How does a protein grip a surface where charged side chains, a greasy methionine and exposed backbone lie side by side? Polar groups give up water when they are covered, so a binder has to offer them new partners while also fitting the nonpolar patches. That was the problem facing a nanobody designed against a protein containing the C-terminal domain of large ribosomal subunit protein uL11.

Target sequence: MPVIVTVDTDTKDFKVEIGTPTVAALIAKETGIEKGSKMPGKEMAGDISFDSLVKVARLKMPSLKVKSLKSAVKTVIGTCVSMGISIDGKNPKEVLAEIDSGKYDDYLEKAT

Starting nanobody: QVQLQESGGGLVQAGGSLRLSCAASGRTLSDLIMGWYRQAPGKEREFVATISSNGWTGYADSVKGRFTISRDNAKNTVYLQMNSLKPEDTAVYYCAAVGVGRSRPLRDPSTYEYWGQGTQVTVSS

Structure prediction before any mutation:
Amino acid sequence: MPVIVTVDTDTKDFKVEIGTPTVAALIAKETGIEKGSKMPGKEMAGDISFDSLVKVARLKMPSLKVKSLKSAVKTVIGTCVSMGISIDGKNPKEVLAEIDSGKYDDYLEKAT
Amino acid sequence: QVQLQESGGGLVQAGGSLRLSCAASGRTLSDLIMGWYRQAPGKEREFVATISSNGWTGYADSVKGRFTISRDNAKNTVYLQMNSLKPEDTAVYYCAAVGVGRSRPLRDPSTYEYWGQGTQVTVSS
Repeated sequence: MPVIVTVDTDTKDFKVEIGTPTVAALIAKETGIEKGSKMPGKEMAGDISFDSLVKVARLKMPSLKVKSLKSAVKTVIGTCVSMGISIDGKNPKEVLAEIDSGKYDDYLEKAT
Repeated sequence: QVQLQESGGGLVQAGGSLRLSCAASGRTLSDLIMGWYRQAPGKEREFVATISSNGWTGYADSVKGRFTISRDNAKNTVYLQMNSLKPEDTAVYYCAAVGVGRSRPLRDPSTYEYWGQGTQVTVSS
């Protein structure tokens, strides 16, 4: 978990904030994969449901500085590719193509 | 509600090859993530390979480059082609399956809901 420390030099006060976890950390938590030696680059290690994928995207939208949930989801899918995470049992590149074709547009509008 | 039946095990000399099959019934493979696990005497069941519903694969480091998982949806069957076999590959090999819809670690045997009875592979030196 990233930690943000803010110091007020006039009052000597400290403010400690917990930032949101990285996309990779959230995916690892959702899928239950270990972060250690089992984080291979492109080999399949875990499966994430589309609902969990969208949950990660919604949580990270402010940090990703994107204007749509669809864009945030596509960014999270990119991390799934690098982590070896399938989406509802499909290769994430296939899911990305399905999103671009509009297959999930109704779902994503309701989840916005 | 899925039944899995392994076959193709046996005795083989080091350096040899075997092809394991896992026939599924009760449900089509197209909805399932499939895996192969193995268990040697006195050891825990360990991950060997996994294959997604559309053919994306993953392998344990110890078998990478020697073993190939594949699927044939028309035959409702998953295969494990094992080449360059070593005595260390001696184990009971299990086929396993799980559906989608919940986020899961695919290299953890506790993820899988359906298991075959296993087929023995013995590699002599």

All structures and outcomes here were computed, with binding judged by a model's score and never measured at the bench. Numbering runs sequentially along each chain, without an antibody scheme. Replaced residues belong to the nanobody, whose binding loops are CDR1, CDR2 and CDR3, and the residues they touch belong to the target.

The first candidate changed leucine 106 to arginine. This CDR3 leucine lay along the target from Met44 to Asp47, its backbone hydrogen-bonded to that of Ala45. The result was expected to be a far weaker binder than the start. It could not be placed reliably on the target, perhaps because a long, charged side chain did not fit where leucine had nestled.

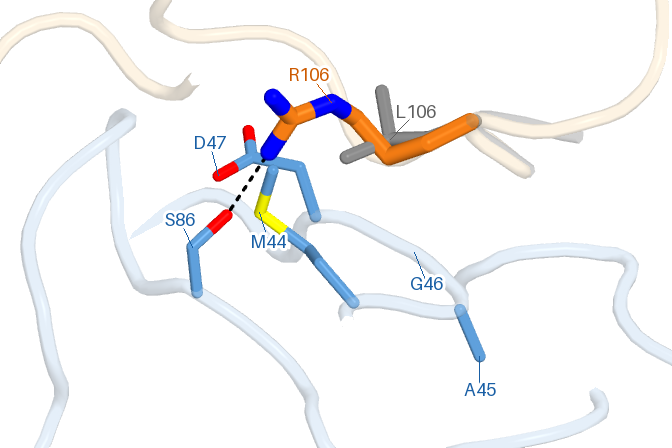
Leucine 106 (gray, old) to arginine (orange, new), with target residues in blue, including Met44, Ala45 and Asp47. Each close-up shows one of several predicted models, with close polar atoms joined by dashes; the text goes by what most predictions agree on, which may be fewer bonds.

Next came isoleucine 33 to lysine in CDR1 and valine 100 to serine in CDR3. The isoleucine had touched Asp47 and Gly89, and the valine Asp88. This pair was far inferior by the score, and no dependable binding arrangement emerged. Lost nonpolar contact may have outweighed any attraction between lysine and the nearby aspartates.

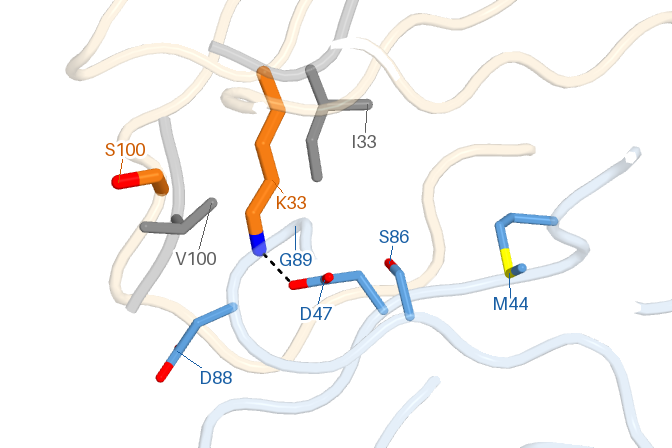
Isoleucine 33 to lysine and valine 100 to serine, near target Asp47, Asp88 and Gly89.

Another candidate combined threonine 57 to alanine in CDR2 with valine 100 to arginine. The threonine's backbone had bonded to that of Met44, while the valine rested against Asp88. Expected to be a stronger binder, this became the running best. Ala57 kept the backbone bond, and Arg100 touched Asp88 and Gly89 while hydrogen-bonding to the Asp88 backbone. Nearby, the binder's Gly101 and Arg102 gained backbone bonds to Asp47, and its Ser103 gained a bond to Ser49 but left Thr31 and Ile48. Arginine plausibly suited this acidic patch, though neither replacement was tested alone.

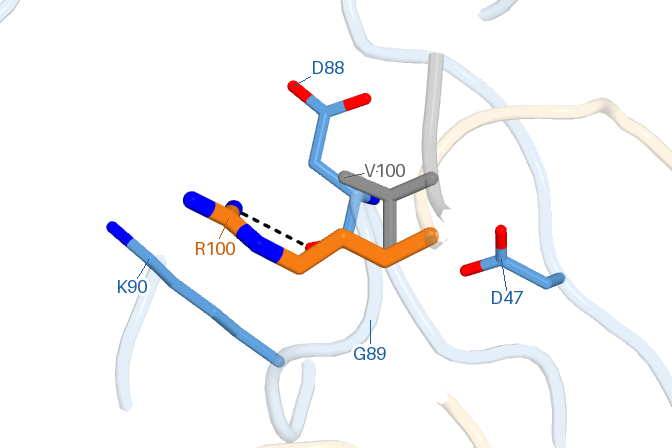
Valine 100 to arginine, beside target Asp47, Asp88 and Gly89.

On that background, CDR3 received serine 103 to asparagine. The serine had paired backbones with Asp47 and hydrogen-bonded to the target's Ser49 and Ser52. The candidate was superior by the score and was carried forward. Asparagine made the same set of bonds, so the contacts did not explain the gain.

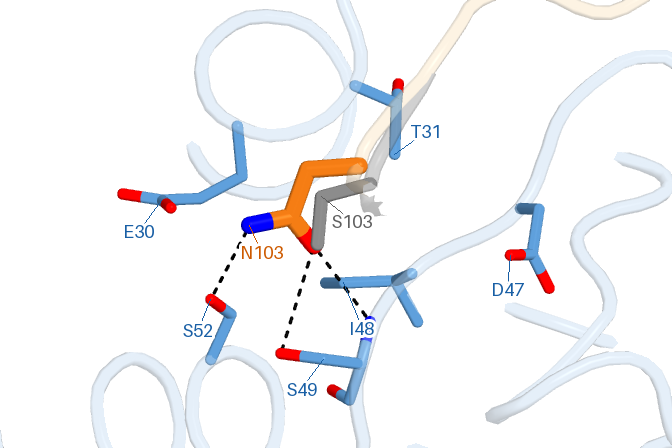
Serine 103 to asparagine, with target Asp47, Ser49 and Ser52.

Tryptophan 56 to histidine was then paired with glycine 101 to glutamine. The CDR2 tryptophan had covered Met44, Gly84 through Ser86, Asn91 and Pro92, and bonded to the Lys42 backbone. The glycine's backbone had bonded to Asp47. A much weaker binder was predicted, with no trustworthy placement on the target. Histidine may have covered too little surface, or glutamine may have crowded CDR3.

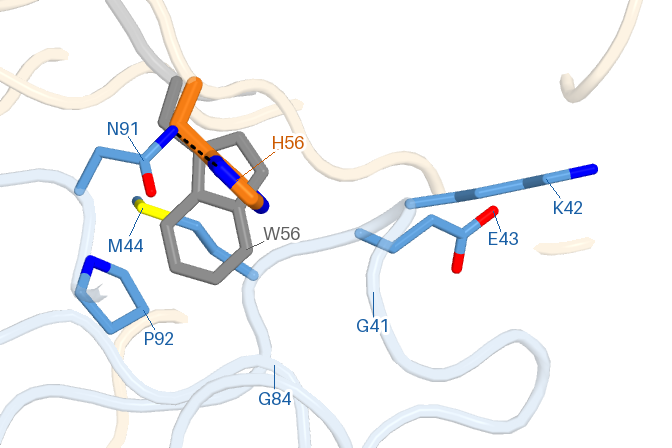
Tryptophan 56 to histidine, among target Lys42, Met44, Asn91 and Pro92.

The following candidate carried glycine 58 to isoleucine and glycine 101 to threonine. Gly58, in CDR2, had only grazed Glu43 and Met44, whereas Gly101 had its bond to Asp47. By the score, this was far inferior to the running best. The complex could not be modelled with confidence. Branched side chains demand room and restrict the backbone, which either glycine site might have tolerated poorly.

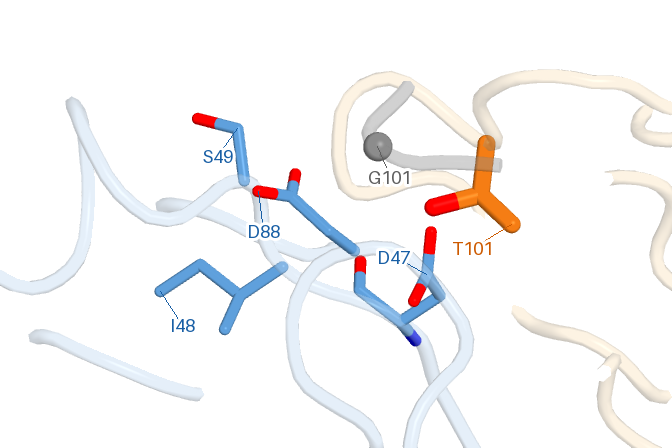
Glycine 101 to threonine, overlaid on the earlier design's pose near target Asp47, Ser49 and Asp88.

Asparagine 54 to aspartate in CDR2 came together with arginine 102 to serine in CDR3. The asparagine had touched Lys90 and bonded to Glu94 and the Asn91 backbone, while the arginine's backbone bonded to Asp47. This design was expected to be a stronger binder and took over as the running best. Asp54 lost the Glu94 bond but stayed against Lys90 and Asn91, and Ser102 added a side-chain bond to Asp47. The binder's Ala57 lost its bond to Met44. Either a negative charge near Lys90 or the new serine bond could have accounted for the gain.

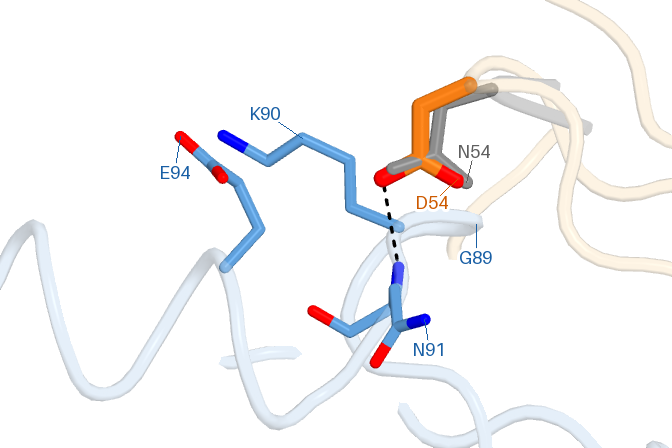
Asparagine 54 to aspartate, alongside target Lys90, Asn91 and Glu94.

A single replacement followed, asparagine 103 to glycine, at the residue bonded to the target's Asp47, Ser49 and Ser52. The prediction was for a far weaker binder. Backbone pairing with Asp47 survived, but the bonds to the serines vanished, as did the side-chain bond from the binder's Ser102. A polar side chain here probably both gripped the target and steadied the loop.

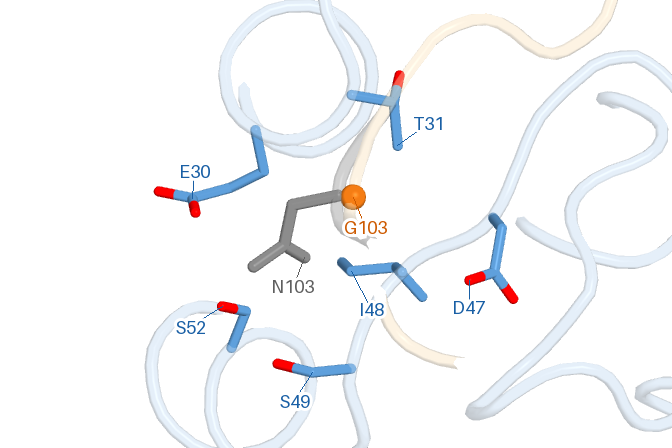
Asparagine 103 to glycine, facing target Asp47, Ser49 and Ser52.

Within CDR2, serine 53 to threonine was combined with alanine 57 to threonine. The serine had bonded to the Gly89 backbone, and the alanine lightly brushed Glu43 and Met44. The score was essentially unchanged, so the running best stood. Thr53 kept the bonds and added contact with Gly89, and Thr57 recovered the Met44 bond, but the binder's Arg100 lost its bond to Asp88. Gains and losses may have cancelled.

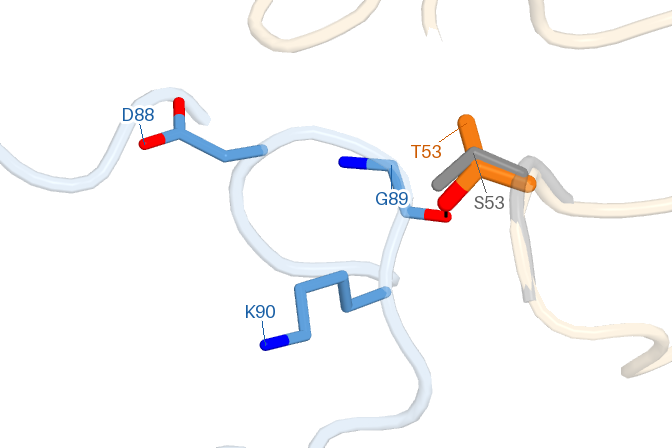
Serine 53 to threonine, next to target Asp88, Gly89 and Lys90.

Also in CDR2, threonine 50 to tryptophan accompanied tryptophan 56 to glutamine. Both old residues had touched Met44, the tryptophan as part of its broad footprint. The candidate was inferior by the score. Trp50 lay against Met44 and bonded to its backbone, but Gln56 reached only Asn91, and the binder's Ser52, Tyr59 and Arg107 lost contacts with Glu43 or Met44. The new ring apparently could not substitute for the old one.

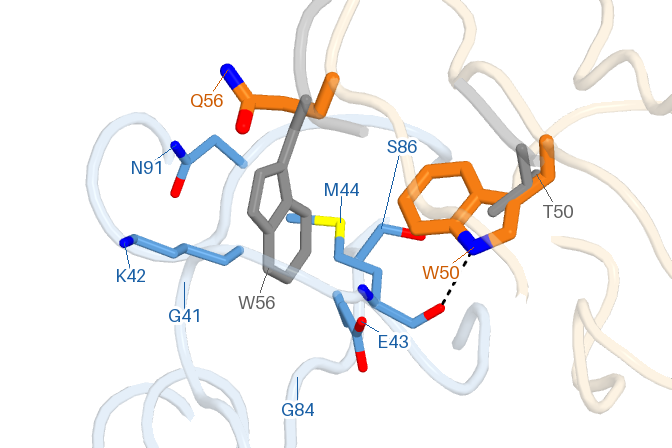
Tryptophan 56 to glutamine and threonine 50 to tryptophan, around target Glu43, Met44 and Asn91.

In CDR3, arginine 100 to serine was tried with proline 105 to glycine. The arginine had engaged Asp88 and Gly89, while the proline sat against the target's Gly32 and Ile33. This was expected to be a weaker binder. Ser100 touched Asp88 without bonding to it, and Gly105 traded the proline's contacts for a backbone bond to Thr31. Shorter reach, a floppier loop or both could have been responsible.

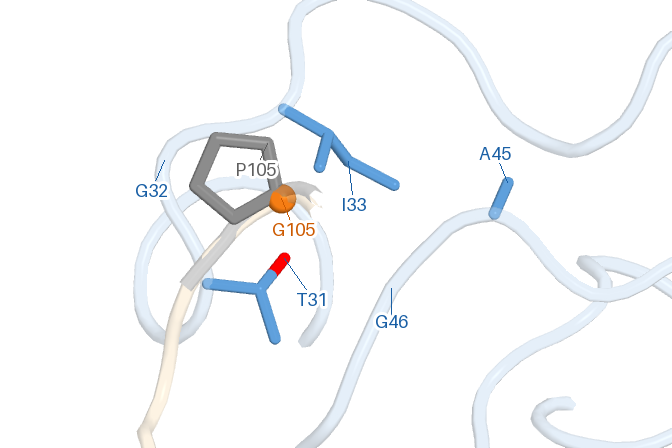
Proline 105 to glycine, near target Thr31, Gly32 and Ile33.

Then came glycine 58 to alanine with arginine 104 to leucine. The glycine had scarcely met Glu43 and Met44, and the CDR3 arginine had paired backbones with Asp47. The combination proved far inferior by the score. Leu104 kept that pairing, while Ala58 pressed against Glu43 and Met44 and the binder's Tyr59 lost its bond to Glu43. These modest changes hardly explained so large a drop, though crowding or lost positive charge may have contributed.

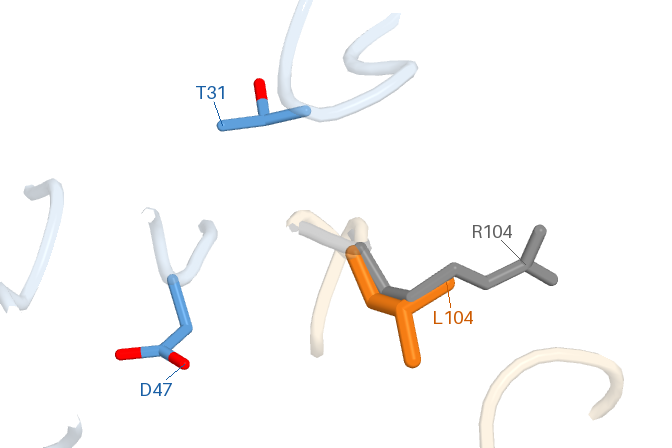
Arginine 104 to leucine, with target Thr31 and Asp47.

Glycine 101 to leucine, on its own, altered a residue whose backbone bonded to Asp47. A much weaker binder was expected. Leucine touched Asp47 but lost the bond, the binder's Arg100 came away from Asp88, and its Ile33 from Asp47. Bulk here seemed to pry neighbouring contacts apart.

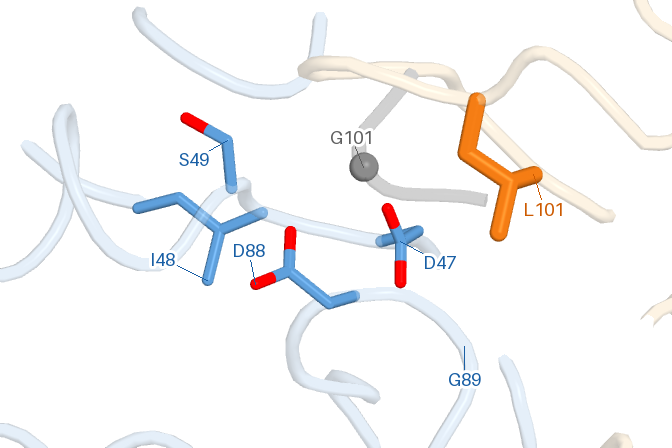
Glycine 101 to leucine, beside target Asp47, Ser49 and Asp88.

Aspartate 54 to glutamine was joined by arginine 100 to tryptophan. The old residues had bonded to the backbones of Asn91 and Asp88, respectively. The score rated this far inferior to the running best. Gln54 still touched Lys90, and Trp100 lay on Asp88 and Gly89, but those bonds were gone, along with the backbone pairing between the binder's Ser53 and the target's Gly89. Merely covering this target loop was probably not enough.

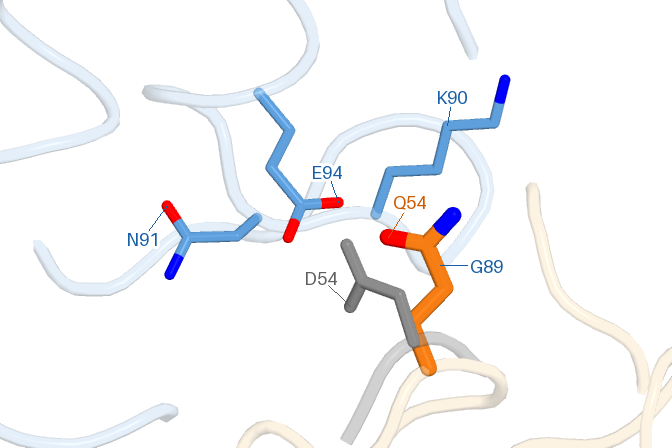
Aspartate 54 to glutamine, by target Gly89, Lys90 and Asn91.

Another pairing was arginine 100 to leucine with arginine 104 to glutamate. The former arginine had contacted Asp88 and Gly89, the latter Asp47. This candidate was expected to be a far weaker binder. The nanobody shifted, and neither new residue held a consistent contact. Removing positive charge while adding an acid likely made CDR3 a poor partner for the target's aspartates.

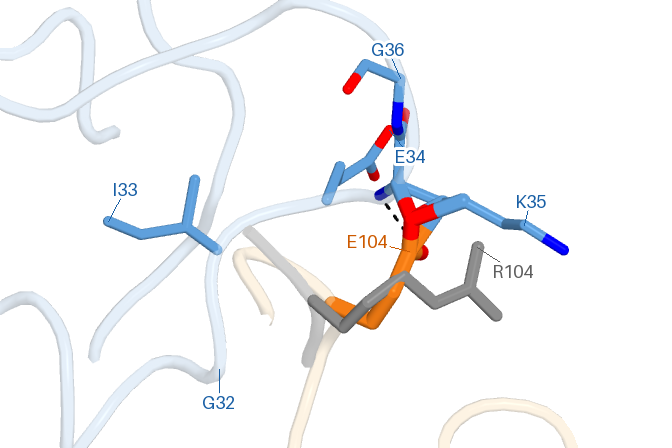
Arginine 104 to glutamate, with the old binder overlaid on the new pose near target Gly32 through Gly36.

Glycine 101 to serine revisited the residue with a backbone bond to Asp47. It was inferior by the score, and the running best stayed in place. Serine kept that bond, touched Ser49 and added a bond to Asp88, so the contacts did not account for the decline. The loop may have needed a backbone shape that glycine adopts more easily.

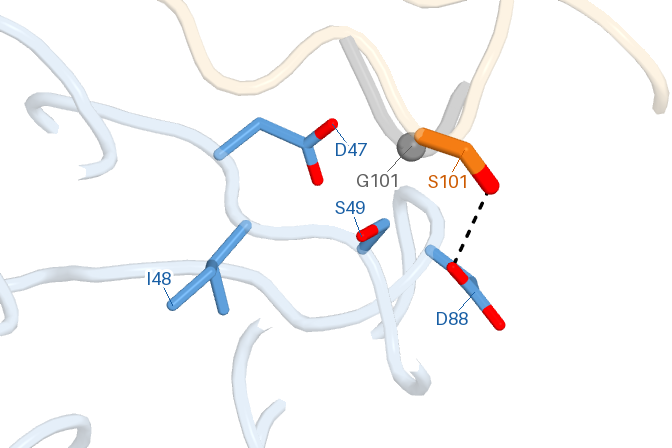
Glycine 101 to serine, among target Asp47, Ser49 and Asp88.

The best design overall carried asparagine 54 to aspartate, threonine 57 to alanine, valine 100 to arginine, arginine 102 to serine and serine 103 to asparagine. It was expected to be a far stronger binder than the start, and its interface was modelled with confidence.

Final nanobody: QVQLQESGGGLVQAGGSLRLSCAASGRTLSDLIMGWYRQAPGKEREFVATISSDGWAGYADSVKGRFTISRDNAKNTVYLQMNSLKPEDTAVYYCAAVGRGSNRPLRDPSTYEYWGQGTQVTVSS

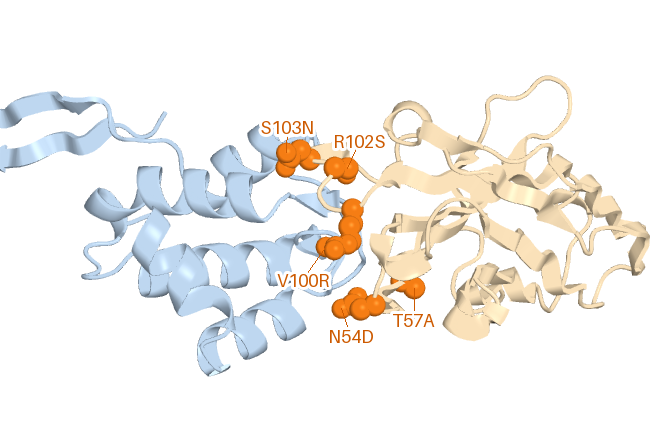
The whole final complex, with the target pale blue, the binder pale orange and side chains that differ from the start as orange spheres.

Against this target, the predictions favored a CDR3 that laid its backbone along the target's Ala45 to Asp47. Within that loop, they preferred a long, positive side chain at 100 to reach the target's Asp88, glycine at 101, and a hydrogen-bonding residue at 103, with asparagine the best of those tried. Leucine at 106 supplied a nonpolar fit. Ser102, Arg104 and Pro105 belonged to the favored loop too, though these positions, like 100, were only changed alongside others.

In CDR2, the favored arrangement had a broad aromatic ring at 56 across the target's Met44 patch, a small hydroxyl-bearing residue at 53 against Gly89, and a short polar or acidic one at 54 beside Lys90 and Asn91. The clearest things to avoid were a side chain at 101, the lack of one at 103, and arginine at 106. Paired replacements also cautioned against shrinking the binder's Trp56, enlarging its Gly58, putting a charge at its Ile33, or stripping the arginines from positions 100 and 104.